# Nanobody substitutions against the bacterial 16S rRNA (guanine(966)-N(2))-methyltransferase RsmD

Target sequence: MRIVGGIYRGKRLKIGRDLEVQPTKNRVREALFDILKDIKEGTFLDLYAGLGTIGLEALSRGAKEVVFVEKREECVKIIEKNLNELGIKRKAKIYCLPAEEALTILSKNGKKFKFIFLDPPYAIILEKLKEILEMIGRHQFLIHGGTLILEHQRAKNIPRIIAPFYLYKQKEYGKSVLSFYKKSAD

Starting nanobody, numbered sequentially: QVQLQESGGGLVQAGGSLRLSCAVSGSTITFDLMDWYRQAPGKQRELVASLANGGTTYYADSVKGRFTITRDNAKNTVYLQMNSLKPEDTAVYYCHALYLPPDDIGNDYHYWGQGTQVTVSS

Predicted complex (target, then binder):
């Protein structure tokens, strides 16, 4: 697993010795950031971060700050290790918490993001996914002109619309799909 | 041809109320989102309120608890009830409609009204 673009291009990421974690593939990460293009100086939320490969890629491409949310402590340790080895820990904040709890804390701190990435467990039920998207909208985490990205399996039912967000783009990469949401008329 | 026409704007004193209307003509399509945007002089257009066809709503923090978006399907009209108005609410208010064709992601249709001026005096 390597950083595919930006100032740390080619750097190998630690992925843990025995972890059963499915990080986003290099090909999918490259395609995602080719689509987004405007990472520089933006704030990024990596929700359900796993090993944090999406957030680490964002930092390599010039993100101002990345917030990582991951409930599994072993995954958080790997995110910290990679941040330390790249010397960029000051540009990161890590919440070792379930997504809902982290979002509640972030809302109280007034945090806003240009980009929000979600890679929830494949088994997440639709109603839970709707709740998370509704929280993101209700607390105004996404700035004007920002993008919310959901990674999911091809056959997964996902919301076409959750006010104020609507699905405006989808890209398939094997069994994985990237679905892109924006605020109405952004 | 789909047309959106706003009405109900005007001059009001701080603390007052207005109800904006957005009449939709030229189509019987049920829109997926009906929104109100506003733009104050020198500022970017901002989303004020949004109503999804499924009933979910969104309100900007600056208007939450004071503004209410509703729809009357029989009249094909969307409303914005604005209460406890502040000078900061002074802006041109725009109605926006979004249509998302079934099974055609990325082919989204946007419709805008011409806007109605709301001026809140102190």
């Amino acid at each position: 697993m390597r950083i595919v673009g930006g100032i740390y291009r080619g750097k190998r990421l630690k992925i843990g010795r025995d972890l059963e974690v499915q990080p986003t593939k290099n090909r999918v990460r490259e395609a995602l950031f080719d689509i987004l293009k405007d990472i520089k100086e933006g704030t990024f939320l990596d929700l359900y971060a796993g090993l944090g490969t999406i957030g680490l890629e964002a930092l390599s491409r010039g993100a101002k700050e990345v917030v990582f949310v991951e409930k599994r402590e072993e995954c958080v340790k790997i995110i910290e290790k990679n941040l330390n080895e790249l010397g960029i820990k000051r540009k990161a904040k890590i919440y070792c918490l379930p997504a809902e709890e982290a979002l509640t804390i972030l809302s109280k701190n007034g945090k806003k993001f240009k980009f929000i990435f979600l890679d929830p467990p494949y088994a997440i039920i639709l109603e839970k996914l709707k709740e998370i998207l509704e929280m993101i909208g209700r607390h105004q985490f996404l700035i004007h002109g920002g993008t919310l990205i959901l990674e999911h399996q091809r056959a997964k039912n996902i919301p076409r619309i959750i006010a104020p967000f609507y699905l405006y783009k989808q890209k398939e990469y094997g069994k994985s799909v990237l679905s892109f949401y924006k605020k109405s008329a952004d | 041809q789909v047309q959106l026409q706003e009405s109900g704007g005007g001059l009001v004193q701080a603390g007052g109320s207005l109800r904006l209307s957005c009449a939709v003509s030229g189509s019987t399509i049920t829109f997926d989102l009906m929104d109100w945007y506003r733009q104050a002089p020198g500022k970017q257009r901002e989303l004020v309120a949004s109503l999804a066809n499924g009933g979910t709503t969104y309100y900007a923090d600056s208007v939450k608890g004071r503004f209410t978006i509703t729809r009357d399907n029989a009249k094909n009209t969307v409303y914005l009830q604005m209460n406890s108005l502040k000078p900061e609410d002074t802006a041109v208010y725009y109605c926006h409609a979004l249509y998302l064709p079934p099974d055609d992601i990325g082919n989204d249709y946007h419709y805008w009204g011409q806007g109605t001026q709301v001026t809140v005096s102190s």

All structures and binding effects described here were computed, not measured in the laboratory.

## L100M and G106N

Predicted binding after L100M and G106N in CDR3 deteriorated relative to the reference, the best design so far (initially the starting nanobody). Met100 kept the leucine's packing against target Arg160 and Tyr166 and added Ile161, while Asn106 only grazed the target. Binder Ile105 lost contact with target Lys169. Neither substitution could be blamed individually.

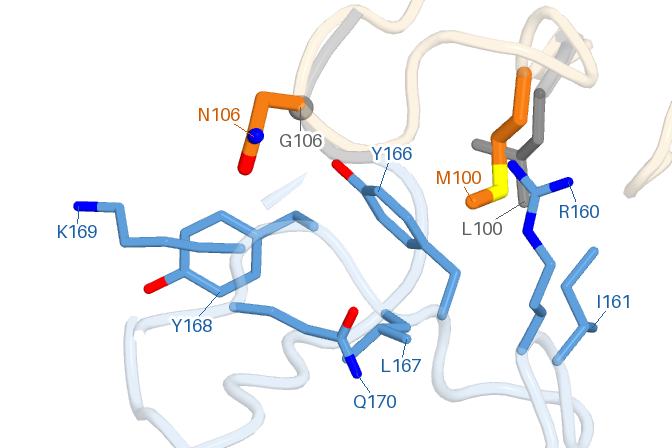
L100M and G106N near target Arg160, Ile161 and Tyr166, with old side chains gray, new ones orange and target residues blue. Dashes in these pictures mark polar contacts in a single prediction; a bond that most other predictions lack is treated as absent in the text.

## D35L and I105H

With D35L in CDR1 and I105H in CDR3, predicted affinity fell sharply, and the complex could not be modelled reliably. Asp35 had hydrogen-bonded to target Ser184, which a leucine side chain cannot do. Ile105 had packed against target Arg160, Leu167, Lys169 and Gln170. Either change may have been responsible.

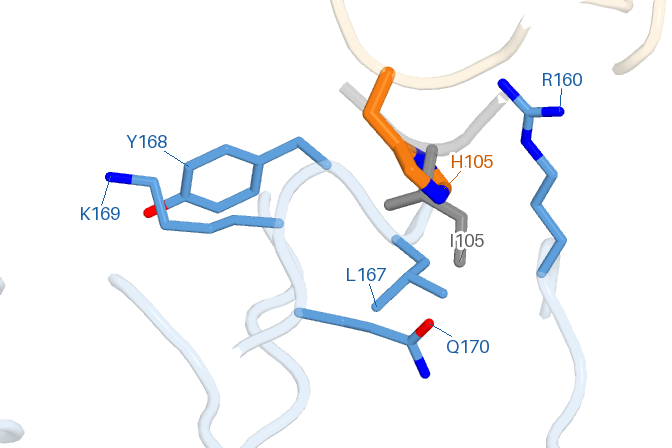
I105H beside target Arg160 and Leu167 to Gln170.

## I105F

The modelled interface for I105F was likely worse than that of the reference. Phe105 still lay along the target strand from Leu167 to Gln170, gaining Tyr168 but losing Arg160. A branched aliphatic side chain may have fitted this surface better than a flat ring.

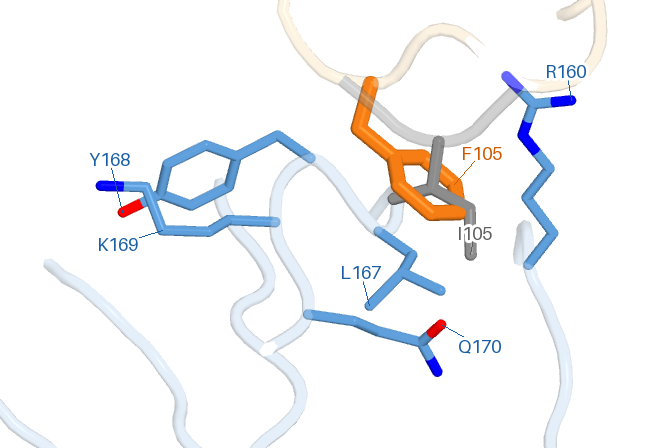
I105F with target Arg160, Leu167 and Tyr168.

## D108E

Predicted binding after D108E in CDR3 remained comparable. Glu108 preserved the hydrogen bond and packing with target Tyr166 and formed a salt bridge with Lys182. Binder His96 lost its hydrogen bond to target Ser184, possibly offsetting that gain. Asp108 was retained.

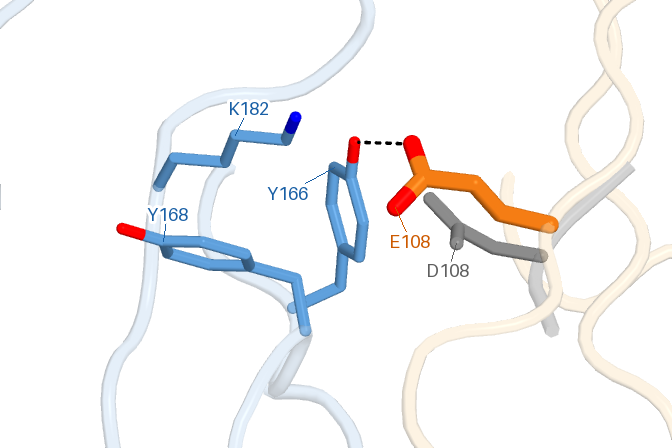
D108E with target Tyr166, Tyr168 and Lys182.

## Y58N

As a result of Y58N in CDR2, predicted affinity increased, and this mutant became the reference. Tyr58 had packed against target Gly137, Gln140, Ala163 and Pro164. Asn58 kept the Ala163 and Pro164 packing and a hydrogen bond to Gln140, and added one to the Gly137 backbone. A compact amide apparently suited the backbone groups of this target helix.

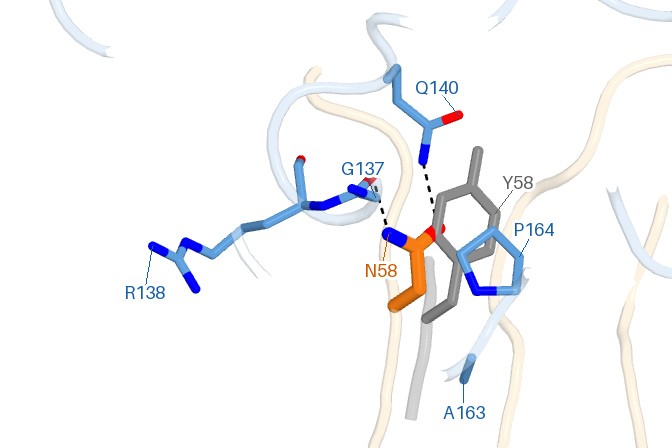
Y58N among target Gly137, Gln140, Ala163 and Pro164.

## L98N

The predicted interface for L98N in CDR3 was far worse than that of the reference, with no dependable binding arrangement. Leu98 had packed against target Tyr166. Because this substitution was made alone, it suggested that the contact needed a nonpolar partner, an amide being costly to bury without hydrogen bonds.

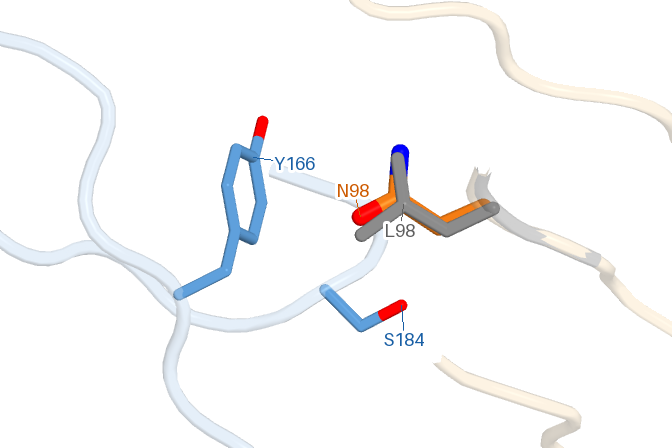
L98N, overlaid on the reference pose, near target Tyr166 and Ser184.

## D32Y and I105V

Predicted binding after D32Y in CDR1 and I105V in CDR3 deteriorated severely, leaving the nanobody's placement uncertain. Asp32 had rested against target Ile161, and Ile105 against Leu167 to Gln170. Tyrosine added bulk and removed a charge, while valine shortened a packing side chain; their effects could not be separated.

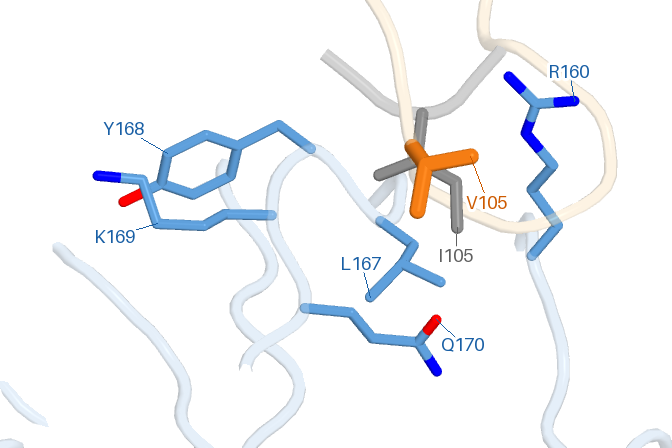
I105V, overlaid on the reference pose, beside target Leu167 to Gln170.

## A52P

With A52P in CDR2, predicted affinity rose, giving a new reference. Ala52 had only brushed target Ile161 and Ala163, whereas Pro52 packed against Ala163. Binder Thr56 gained contact with target Glu134, and backbone-mediated hydrogen bonds appeared from binder Arg45 to target His144 and from binder His96 to target Ser184, although Asn58 left target Pro164. Proline may have both added nonpolar contact and stiffened the loop.

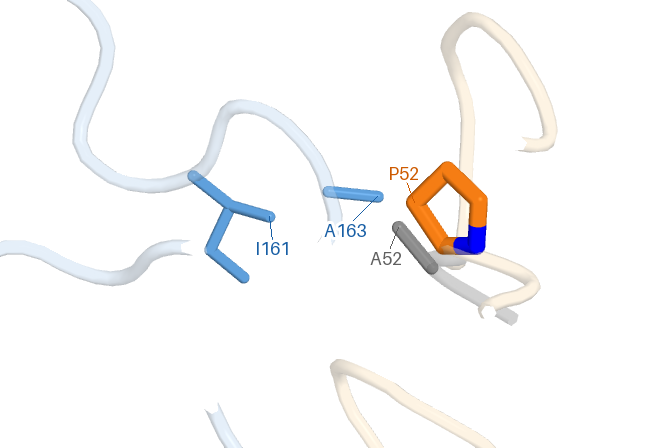
A52P with target Ile161 and Ala163.

## N58Y and Y59Q

The modelled interface for N58Y and Y59Q in CDR2 was likely worse than that of the reference. Asn58 had by then been hydrogen-bonding to the backbones of target Glu134 and Ala163; Tyr58 offered only packing against Ala163 and Pro164. Gln59 lost the tyrosine's marginal contact with target Arg138. The result agreed with the earlier preference for asparagine, although Y59Q may have contributed.

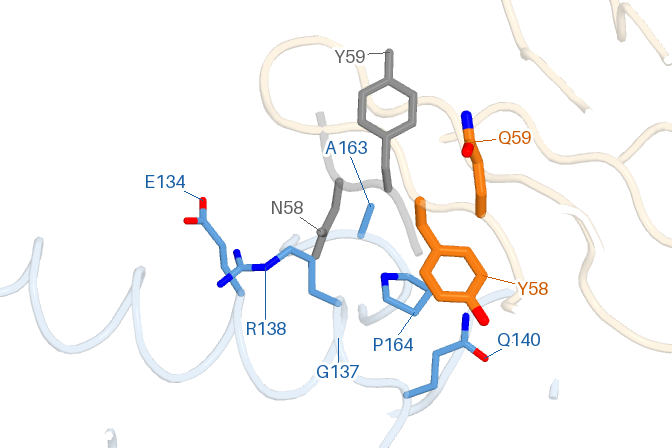
N58Y and Y59Q near target Glu134, Arg138, Ala163 and Pro164.

## Y109R

Predicted binding after Y109R in CDR3 was essentially unchanged. Neither side chain contacted the target consistently. Elsewhere, binder Asn58 gained contacts with target Arg138 and Pro164, and binder His96 lost its packing on target Ala185. The mutant was not adopted.

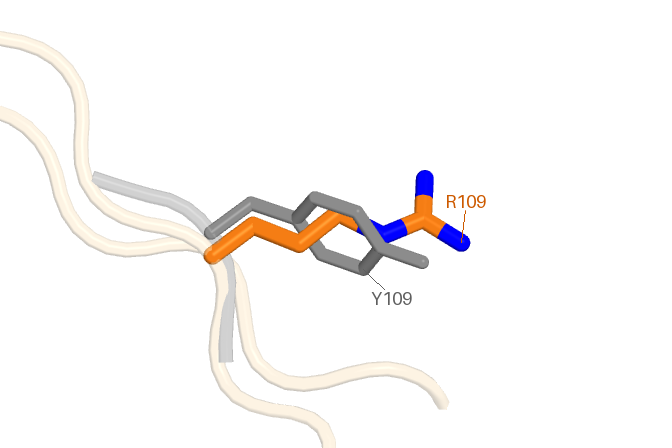
Y109R, with no target residue close enough to be drawn.

## N58R and N107L

As a result of N58R in CDR2 and N107L in CDR3, predicted affinity decreased greatly. Arg58 formed a salt bridge with target Glu134 and kept the hydrogen bond to the Ala163 backbone, but the one to the Glu134 backbone disappeared, as did the packing of binder Thr56 there. Position 107 only skimmed target Arg160 in both designs. The long arginine was the more plausible cause, although it was not tested alone.

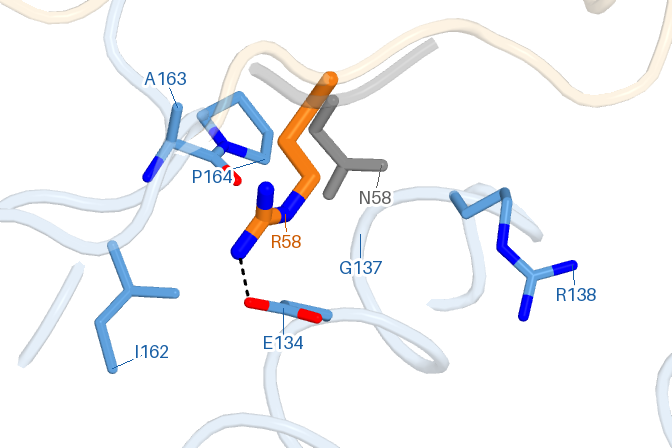
N58R with target Glu134, Arg138 and Ala163.

## D108Y

The modelled interface for D108Y was likely equal to that of the reference, which was kept. Asp108 had hydrogen-bonded to target Tyr166 and, in this reference, formed a salt bridge with Lys182. Tyr108 instead packed against Tyr166 and Tyr168 and hydrogen-bonded to Lys182. The negative charge therefore appeared dispensable.

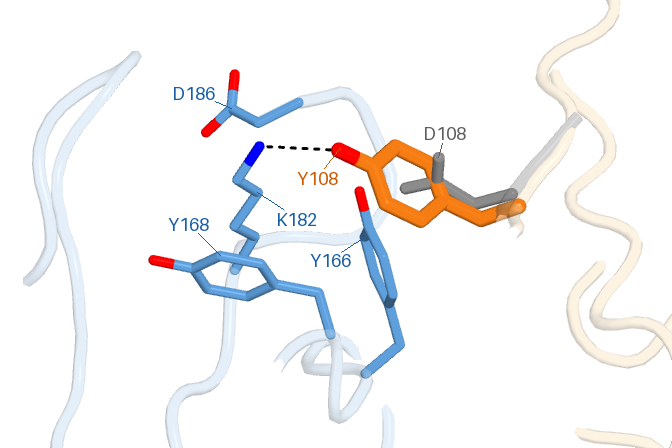
D108Y with target Tyr166, Tyr168 and Lys182.

## N58K

Predicted binding after N58K deteriorated greatly. Lys58 formed a salt bridge with target Glu134 but gave up both of the asparagine's hydrogen bonds to the target backbone. Binder Leu33, Leu47 and Ser50 also lost contacts with target Ala163, Gln140 and Pro164, respectively. As with arginine, a charge pair apparently could not replace the close fit of a short amide.

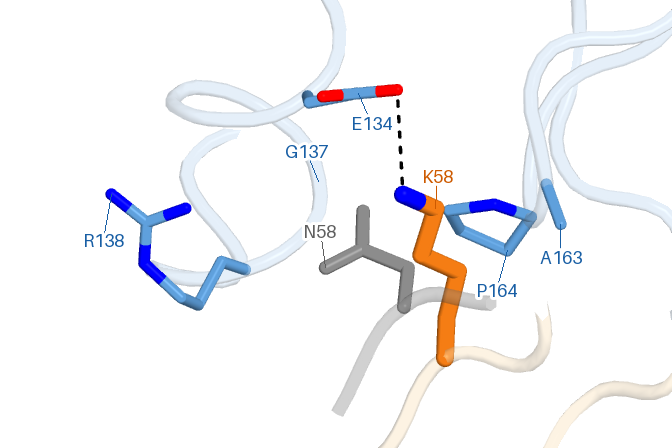
N58K with target Glu134, Arg138 and Ala163.

## L33I and N58S

With L33I in CDR1 and N58S in CDR2, predicted affinity decreased. Ile33 kept target Ile161 and Ser184 but lost Ala163. Ser58 packed against Ala163 without the asparagine's hydrogen bonds, perhaps being too short, and binder Asp61 lost contacts with target Arg138 and His139. Either substitution could have accounted for the decline.

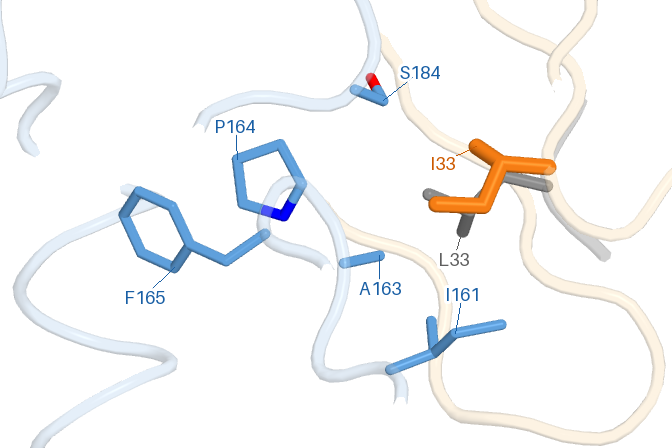
L33I with target Ile161, Ala163 and Ser184.

## Y59F

The modelled interface for Y59F was likely on a par with that of the reference. Both rings made only glancing contact with target Arg138, so the hydroxyl appeared unimportant, although binder Arg45 lost its backbone hydrogen bond to target His144. Tyr59 was kept.

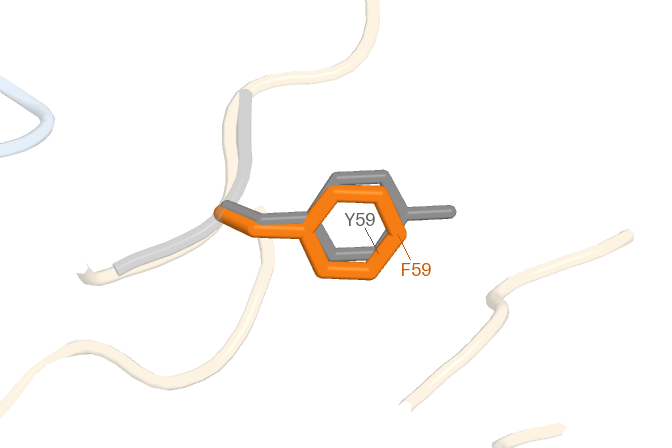
Y59F, with no target residue near enough to be shown.

## D108A and Y109R

Predicted binding after D108A and Y109R improved, and the mutant became the reference. Ala108 still packed against target Tyr166 but gave up the hydrogen bond and the Lys182 salt bridge, while Arg109 made no persistent contact. Binder Asp32 gained a salt bridge with target Arg160, and Asn58 gained contacts with target Arg138 and Pro164. Y109R alone had been neutral, pointing to D108A or to the combination; the local contacts did not explain the gain.

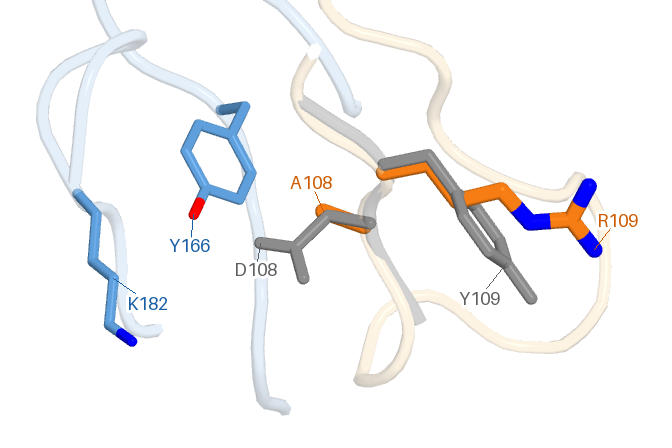
D108A and Y109R with target Tyr166 and Lys182.

## Final design

The best design carried A52P, Y58N, D108A and Y109R. Its interface was modelled with confidence, and it was predicted to bind far better than the starting nanobody.

Final sequence: QVQLQESGGGLVQAGGSLRLSCAVSGSTITFDLMDWYRQAPGKQRELVASLPNGGTTNYADSVKGRFTITRDNAKNTVYLQMNSLKPEDTAVYYCHALYLPPDDIGNARHYWGQGTQVTVSS

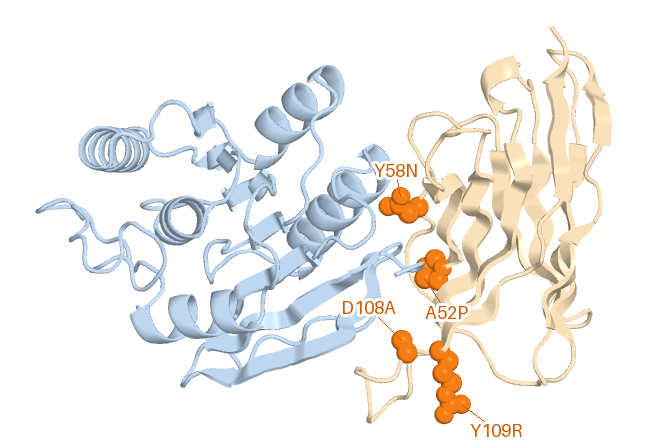
The final complex, with the target pale blue, the binder pale orange and side chains that differ from the start as orange spheres.

## What the predictions favored

Between the target's Glu134–Arg138 helix and Ala163–Pro164 loop, the predictions favored a short amide at binder position 58, able to hydrogen-bond to the backbone, and proline at 52 against Ala163. Along the target's Tyr166 strand they favored aliphatic packing, particularly from binder Leu98 and Ile105, with Leu100 alongside.

The final model also placed binder Leu33 against target Ile161 and Ala163, and binder Asp35, Tyr37, His96 and His110 in hydrogen bonds with target Ser184 to Asp186. Binder Asp32 and Asp61 paired with target Arg160 and Arg138, respectively. None of these binder residues was varied alone.

Binder positions 59, 108 and 109 tolerated the changes tried, with Ala108 and Arg109 favored together. The predictions argued against a polar residue at 98, an aromatic ring at 105, and bulky or long cationic side chains at 58, even those that gained a salt bridge.